Fitting a nanobody to a DUF3892 domain-containing protein

The surface this nanobody covers is an acidic helix bearing a tryptophan, together with an aromatic strand and neighboring loops. It belongs to a DUF3892 domain-containing protein from Bacilli.

Target sequence: MIYADKITFNRGDEKRLETIVRIHLFSTSGEGISGWYYKEDINEWLHENSYKIVVYIDPYPELIPVDGDNVKYVRSSKDDTEEDNLLKLDTYYEKQ

Starting nanobody, which is the first lead: EVQLVESGGGLVQAGGSLRLSCAASGFIFGIKADGWYRQAPGKQRVVVASIFRAGSTYYPDSVKGRFTISRDNAKNTVYLQMNSLKPEDTAVYYCAKAYDFFFEEVHWGQGTQVTVSS

Predicted structure:
Amino acid sequence: MIYADKITFNRGDEKRLETIVRIHLFSTSGEGISGWYYKEDINEWLHENSYKIVVYIDPYPELIPVDGDNVKYVRSSKDDTEEDNLLKLDTYYEKQ
Amino acid sequence: EVQLVESGGGLVQAGGSLRLSCAASGFIFGIKADGWYRQAPGKQRVVVASIFRAGSTYYPDSVKGRFTISRDNAKNTVYLQMNSLKPEDTAVYYCAKAYDFFFEEVHWGQGTQVTVSS
Repeated sequence: MIYADKITFNRGDEKRLETIVRIHLFSTSGEGISGWYYKEDINEWLHENSYKIVVYIDPYPELIPVDGDNVKYVRSSKDDTEEDNLLKLDTYYEKQ
Repeated sequence: EVQLVESGGGLVQAGGSLRLSCAASGFIFGIKADGWYRQAPGKQRVVVASIFRAGSTYYPDSVKGRFTISRDNAKNTVYLQMNSLKPEDTAVYYCAKAYDFFFEEVHWGQGTQVTVSS
């Protein structure tokens, strides 16, 4: 199982799904995955791989690729709340 | 037909640096990731760096902070900058171009020897 547990933004951007820069992933196996990945690479992975990635917040919603007009990004599957669980993850800022 | 050729290996003292290059003789369509692997005598070939299409990188803890993968698309070349080398980094280093994100279907290079003396 691959988990997303942290996100980054650029300083000064509004905090939205589309403005996430990188997402930190880890695997329960620990091999070859652990690290920070640009949302665009994750978007491509989700389109082309059978593996699923889940948000590391109960109820562990699945990441879903979103292909916007000018940006490729990801969202989590909806639960009973209005806020996307991906935005609830621990937040960091990209180095200037 | 397309061949990957590593260069830049050699003998270096501990604490030193090397820069490996991987040049492809032509374009390979469908590549999702580039990587560097190493194989010490009697050991399995293991990843030391990966780079993906939007620029994400992966490094195992044993080399994180010391090794940097980079790509020059204009030269069709992938690099591995290796700093603060240790004797345990001694291995044959292979570049890899993968059709998938988990390096299951891969074009391999011929390999270049890196030897780090104490």

Every verdict on binding rests on predicted structures, so structures and outcomes alike are computed rather than measured. Numbering is sequential along each chain, not by an antibody scheme, and all substitutions are in the binder.

Q: The first mutant carries Arg53Trp, Ser56Met and Phe101Tyr. In CDR2, Arg53 forms a salt bridge with target Glu44, and Ser56 hydrogen-bonds to target Asp41 and the target Tyr38 backbone. In CDR3, Phe101 rests on target Glu44 and Trp45. Is this a predicted downgrade from the current lead?

A: Yes, a large one, and no reliable binding pose emerges. Losing polar partners for the acidic helix is a plausible cause, though the substitutions cannot be judged separately.

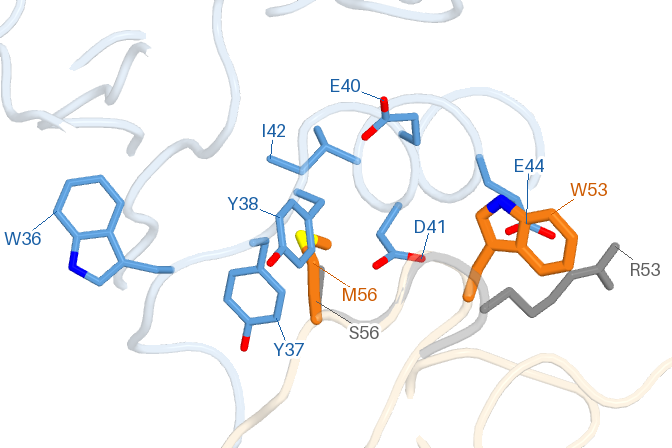
Arg53Trp and Ser56Met are overlaid on the lead's pose near target Tyr38, Asp41 and Glu44, with old side chains gray, new ones orange and target residues blue. These views use one predicted model apiece and draw its polar contacts as dashes; only those that persist from model to model count as bonds in the text.

Q: Ser56Val and Phe101His replace the hydroxyl at target Asp41 and the phenyl ring on target Trp45. Would this mutant be expected to bind less well than the current lead?

A: Yes, much weaker binding is predicted. The binder's placement is uncertain. Valine's side chain cannot hydrogen-bond and histidine is more polar than phenylalanine, so either could contribute.

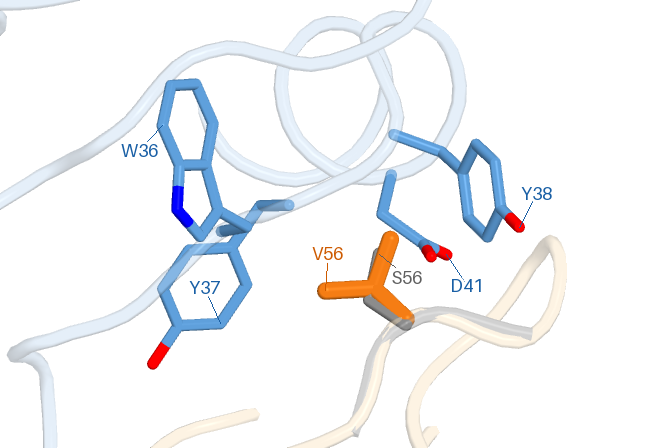
Ser56Val is overlaid on the lead's pose beside target Tyr37, Tyr38 and Asp41.

Q: Assume Phe52Ser and Phe101Gln are introduced. Both original rings touch target Trp45, and Phe52 also meets target Tyr37 and Asp41. Is binding predicted to drop?

A: Yes, it is predicted to drop sharply, with no dependable pose. Removing both rings probably strips away much of the nonpolar cover for the target tryptophan.

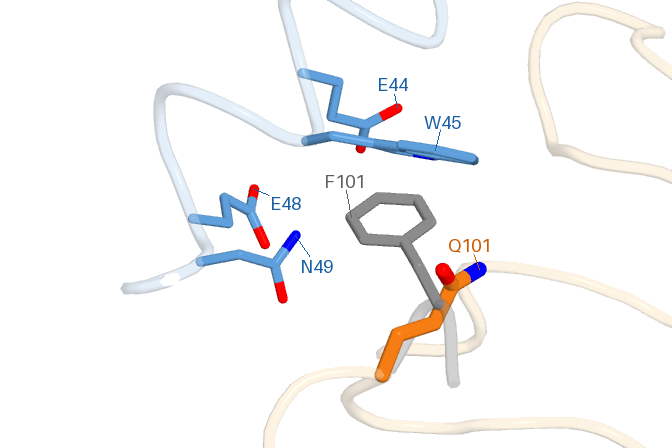
Phe101Gln is overlaid on the lead's pose near target Glu44, Trp45 and Glu48.

Q: Phe101Met and Phe102Gln alter adjacent rings, the first on the target helix and the second against target Ile33 and Tyr51. Should this mutant be considered a downgrade?

A: Yes, a severe predicted downgrade. No convincing complex forms in the model. Glutamine may suit that nonpolar patch poorly, but neither substitution is isolated.

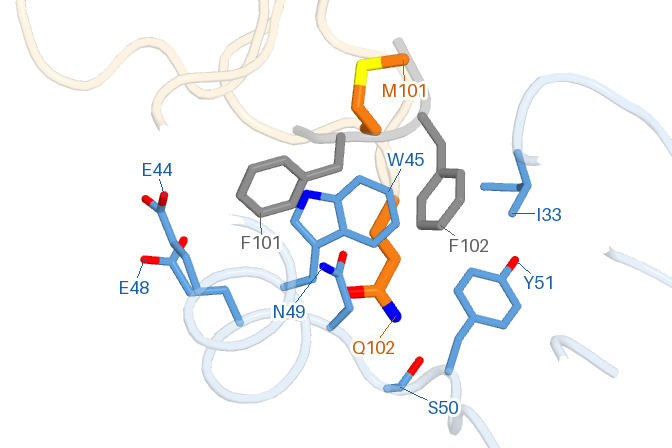
Phe101Met and Phe102Gln are overlaid on the lead's pose near target Ile33, Trp45 and Tyr51.

Q: Phe52Leu, Ser56Lys and Phe102Tyr change residues that touch target Trp45, Asp41 and Tyr51, respectively. Is this mutant expected to bind less well?

A: Yes, far poorer binding is expected, and the pose is unresolved. Although lysine complements the target's charge, it may be too long for the serine's niche. The other substitutions could also hurt.

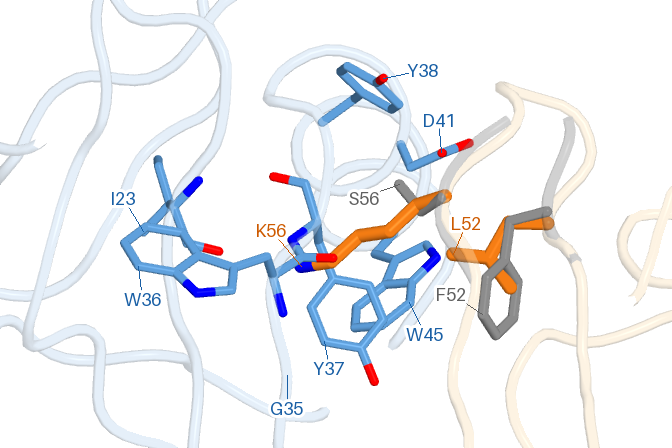
Ser56Lys and Phe52Leu are overlaid on the lead's pose near target Tyr37, Asp41 and Trp45.

Q: Suppose Tyr58Phe and Phe101Tyr are made. Tyr58 lies against target Gly32 and Ser34, and Phe101 against target Glu44 and Trp45. Is binding predicted to fall?

A: Yes, it is predicted to fall. Tyr101 gains a hydrogen bond to target Glu44 and reaches target Glu48, but Phe58 keeps only target Gly32. Binder Lys32 loses its salt bridge to target Glu44, and binder Phe102 leaves target Ile33. These losses seem to outweigh the gains.

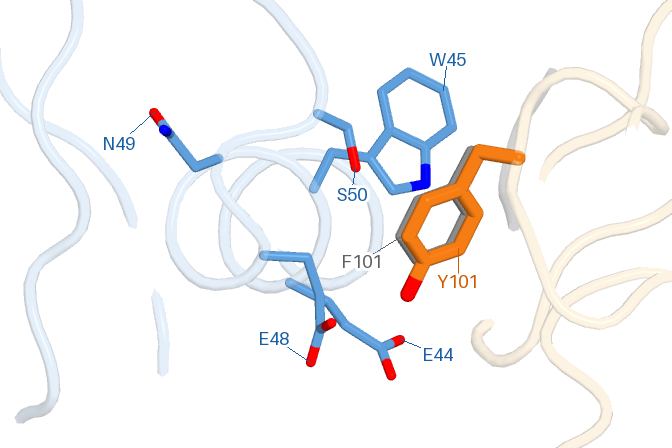
Phe101Tyr is shown with target Glu44, Trp45 and Glu48.

Q: Arg53Lys, Thr57Ser and Tyr58Lys affect the salt bridge to target Glu44, a glancing contact with target Trp36, and the ring on target Gly32 and Ser34. Is this a predicted downgrade?

A: Yes, a major one, without a trustworthy pose. Lysine may reproduce neither arginine's hydrogen-bonding geometry nor tyrosine's flat face.

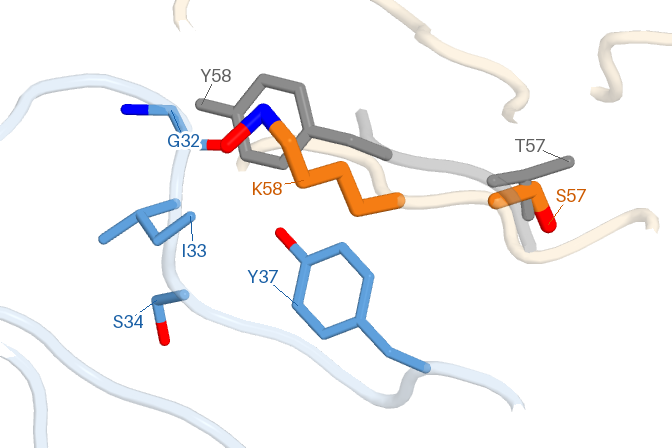
Tyr58Lys and Thr57Ser are shown with target Gly32, Ile33, Ser34 and Tyr37.

Q: Lys32Pro and Phe101Leu replace a CDR1 lysine paired with target Glu44 and Glu48, and the ring on target Trp45. Would weaker binding be predicted?

A: Yes, far weaker binding is predicted, with no settled placement. Proline removes a positive charge and constrains the backbone, either of which could matter, as could the lost ring.

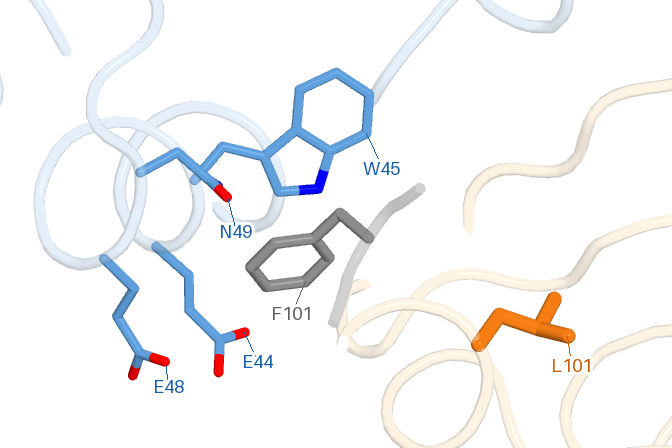
Phe101Leu is overlaid on the lead's pose near target Glu44, Trp45 and Glu48.

Q: Assume Ala54Lys and Phe101Lys are introduced. Ala54 touches target Glu40 and Asp41, while Phe101 covers target Glu44 and Trp45. Is binding predicted to drop?

A: Yes, it is predicted to drop steeply, and no credible pose remains. Extra positive charge is apparently not enough on this acidic helix, perhaps because the target tryptophan needs a nonpolar neighbor.

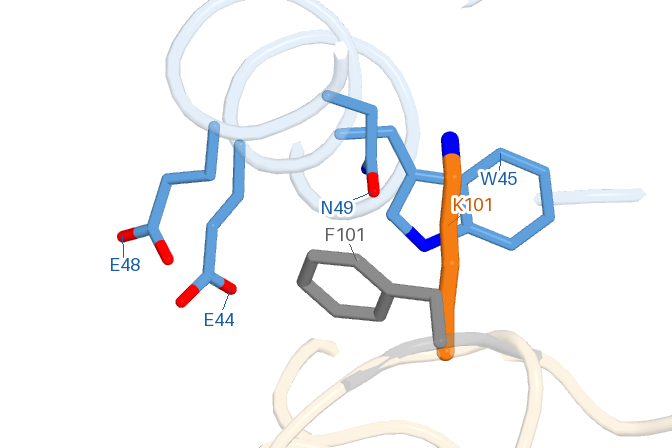
Phe101Lys is overlaid on the lead's pose near target Glu44, Trp45 and Glu48.

Q: Glu105Arg reverses the charge of a CDR3 residue that has no lasting contact with the target. Should it be considered a downgrade?

A: No, it is a predicted upgrade and becomes the current lead. Arg105 makes no lasting contact either, so contacts do not explain the gain. Longer-range attraction to the acidic surface is one possibility.

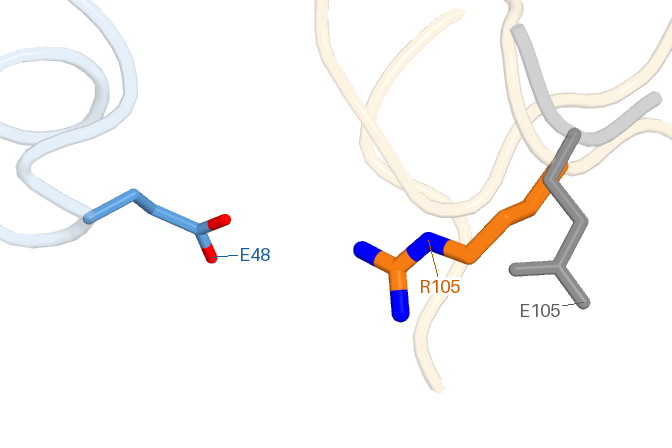
Glu105Arg is shown with target Glu48.

Q: Ala54Gly, Phe102Leu and Arg105Glu remove the methyl by target Glu40 and Asp41, replace the ring on target Ile33 and Tyr51, and undo the charge reversal. Is poorer binding to be expected?

A: Yes, much poorer binding is expected, with an uncertain pose. The reversion presumably surrenders the previous gain, and glycine may loosen CDR2. Leucine's part cannot be separated.

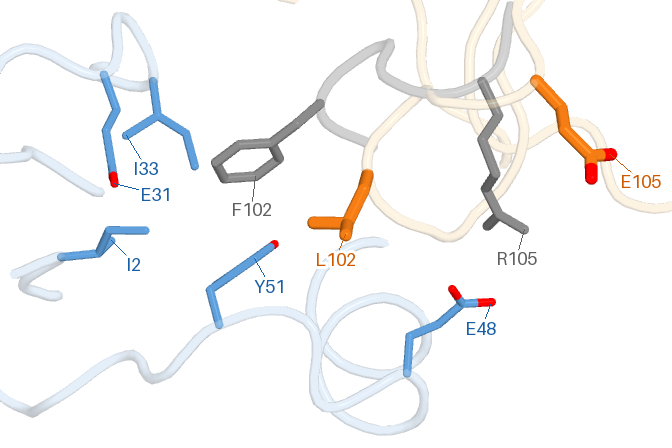
Phe102Leu and Arg105Glu are overlaid on the lead's pose with target Ile33, Glu48 and Tyr51.

Q: Suppose Gly55Glu, Ser56Gly and Tyr58Phe are made. Gly55 grazes target Tyr38 and Asp41, Ser56 hydrogen-bonds to both, and Tyr58 now rests on target Gly32 and Ile33. Is binding predicted to fall?

A: Yes, it is predicted to fall a long way, leaving no clear pose. A new acid beside target Asp41, combined with loss of the serine hydroxyl, is a likely explanation.

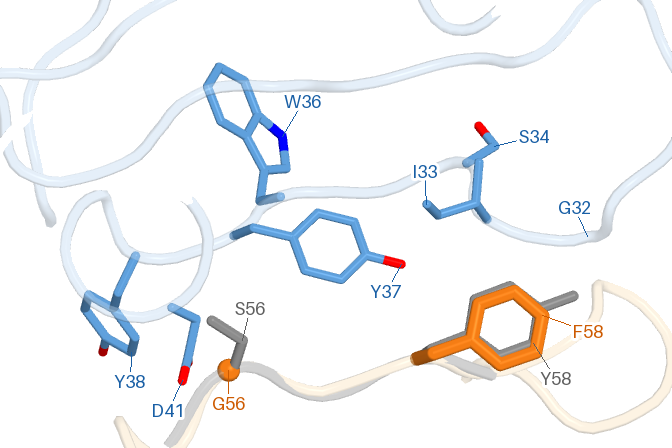
Ser56Gly and Tyr58Phe are overlaid on the lead's pose near target Gly32, Ile33, Tyr38 and Asp41.

Q: Phe52Arg alone replaces the ring nestled against target Tyr37, Asp41 and Trp45. Is it a predicted downgrade?

A: Yes, a large one, and the binder cannot be placed reliably. This single substitution suggests that the site needs an aromatic, nonpolar partner more than a countercharge for target Asp41.

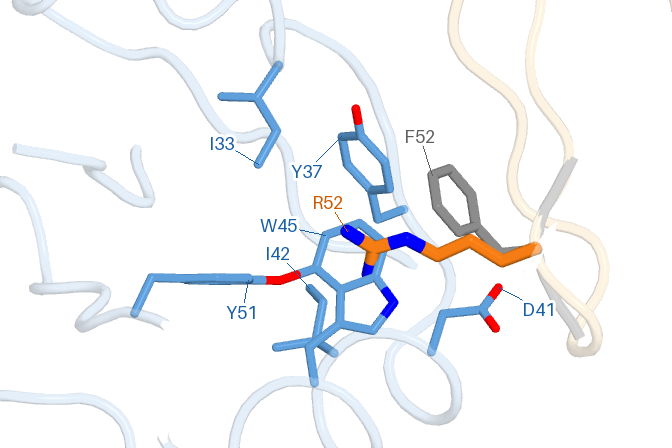
Phe52Arg is overlaid on the lead's pose near target Tyr37, Asp41 and Trp45.

Q: Ala54Tyr and Phe101Met change the alanine at target Glu40 and Asp41, and the ring now touching target Glu44, Trp45 and Glu48. Would this mutant be expected to bind less well than the current lead?

A: No, better binding is predicted, and both substitutions join Arg105 in the current lead. Tyr54 keeps alanine's contacts, including a backbone hydrogen bond to target Asp41, and reaches target Glu44. Met101 settles against target Ile33, Trp45 and Tyr51. Binder Lys32 trades its salt bridge with target Glu44 for simple packing. Broader packing may explain the gain, and methionine's earlier poor showing suggests that the accompanying residues matter.

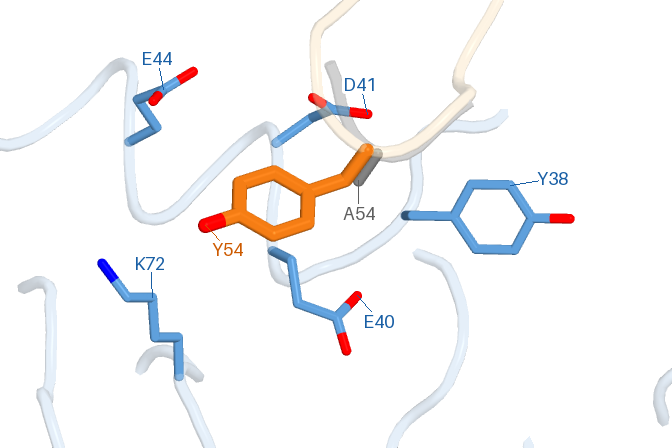
Ala54Tyr is shown with target Glu40, Asp41 and Glu44.

Q: Assume Tyr54Ala and Tyr99Val are introduced. Tyr54 spans target Glu40, Asp41 and Glu44, whereas Tyr99 has no consistent target contact. Is binding predicted to drop?

A: Yes, it is predicted to drop greatly. Ala54 misses target Glu44, and Val99 only brushes target Glu48. Binder Met101 gains packing and a backbone hydrogen bond at target Glu48, but it and binder Tyr58 leave target Ile33. Binder Phe102 takes over from Phe52 on target Trp45. The interface appears to shift unfavorably, and either lost tyrosine could be responsible.

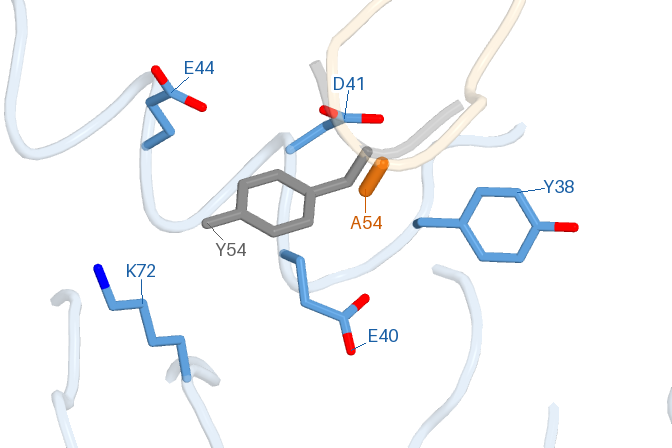
Tyr54Ala is shown with target Glu40, Asp41 and Glu44.

Q: Phe52His and Met101Leu change two residues on target Trp45, with Met101 also touching target Ile33 and Tyr51. Should this mutant be considered a downgrade?

A: Yes, a steep predicted downgrade with no dependable pose. Histidine may be too polar to replace phenylalanine, and branched leucine may fit less well than flexible methionine.

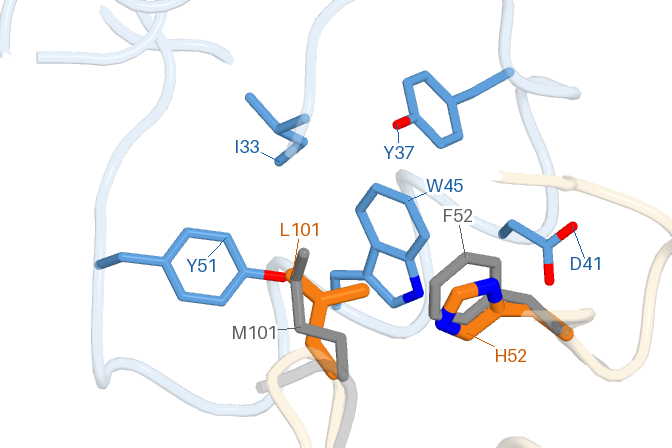
Met101Leu and Phe52His are overlaid on the lead's pose near target Tyr37, Trp45 and Tyr51.

Q: Tyr99Glu, Met101Phe and Phe102Leu all fall in CDR3. Tyr99 has no regular target partner, Met101 touches target Ile33, Trp45 and Tyr51, and Phe102 now meets only target Tyr51. Would weaker binding be predicted?

A: No, better binding is expected, and this mutant becomes the current lead. Phe101 lies against target Glu44, Trp45, Glu48 and Ser50 and makes a backbone hydrogen bond to target Tyr51. Leu102 retains target Tyr51, Glu99 has no persistent contact, and binder Lys32 stops touching target Glu44. The wider reach of Phe101 may help, though no substitution is isolated.

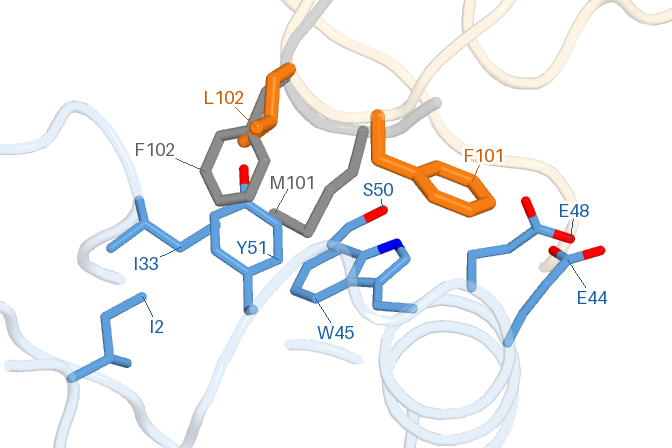
Met101Phe and Phe102Leu are shown with target Trp45, Glu48, Ser50 and Tyr51.

This lead is the best design overall and is predicted to bind far better than the start. It carries Ala54Tyr, Tyr99Glu, Phe102Leu and Glu105Arg.

Final sequence: EVQLVESGGGLVQAGGSLRLSCAASGFIFGIKADGWYRQAPGKQRVVVASIFRYGSTYYPDSVKGRFTISRDNAKNTVYLQMNSLKPEDTAVYYCAKAEDFLFERVHWGQGTQVTVSS

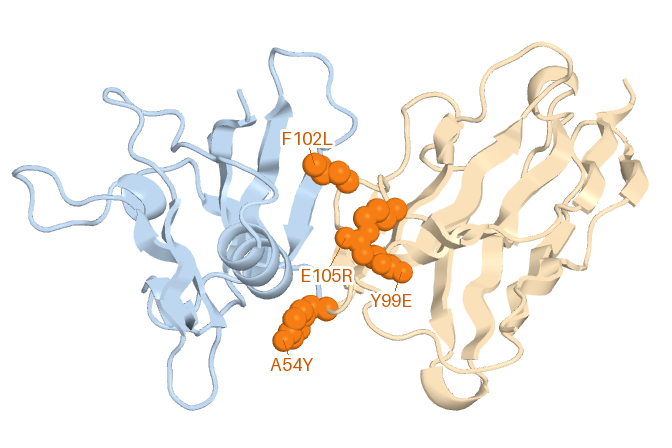
The final complex shows the target in pale blue and the binder in pale orange, with side chains that differ from the start as orange spheres.

The predictions favor a CDR2 that surrounds target Asp41 with backbone hydrogen bonds from binder positions 53 to 56, plus the small hydroxyl side chain of Ser56. Around it they favor aromatic binder residues: Phe52 on target Trp45, Tyr54 on target Glu40 and Asp41, and Tyr58 on target Gly32 and Ile33. Positive side chains, binder Arg53 and Lys32, pair with target Glu44 and Glu48, respectively.

In CDR3, they favor a large nonpolar residue at 101 against target Trp45, either phenylalanine or, in a suitable setting, methionine. Leucine or phenylalanine at 102 can cover target Tyr51, and arginine is preferred to glutamate at 105 despite lacking a stable contact.

The clearest substitution to avoid is arginine at binder position 52. Replacing Ser56, or putting polar or charged side chains at 101 and 102, also looks unfavorable, although that evidence comes only from combined substitutions. Acidic as this target surface is, the predictions do not favor adding positive charge at the expense of nonpolar packing.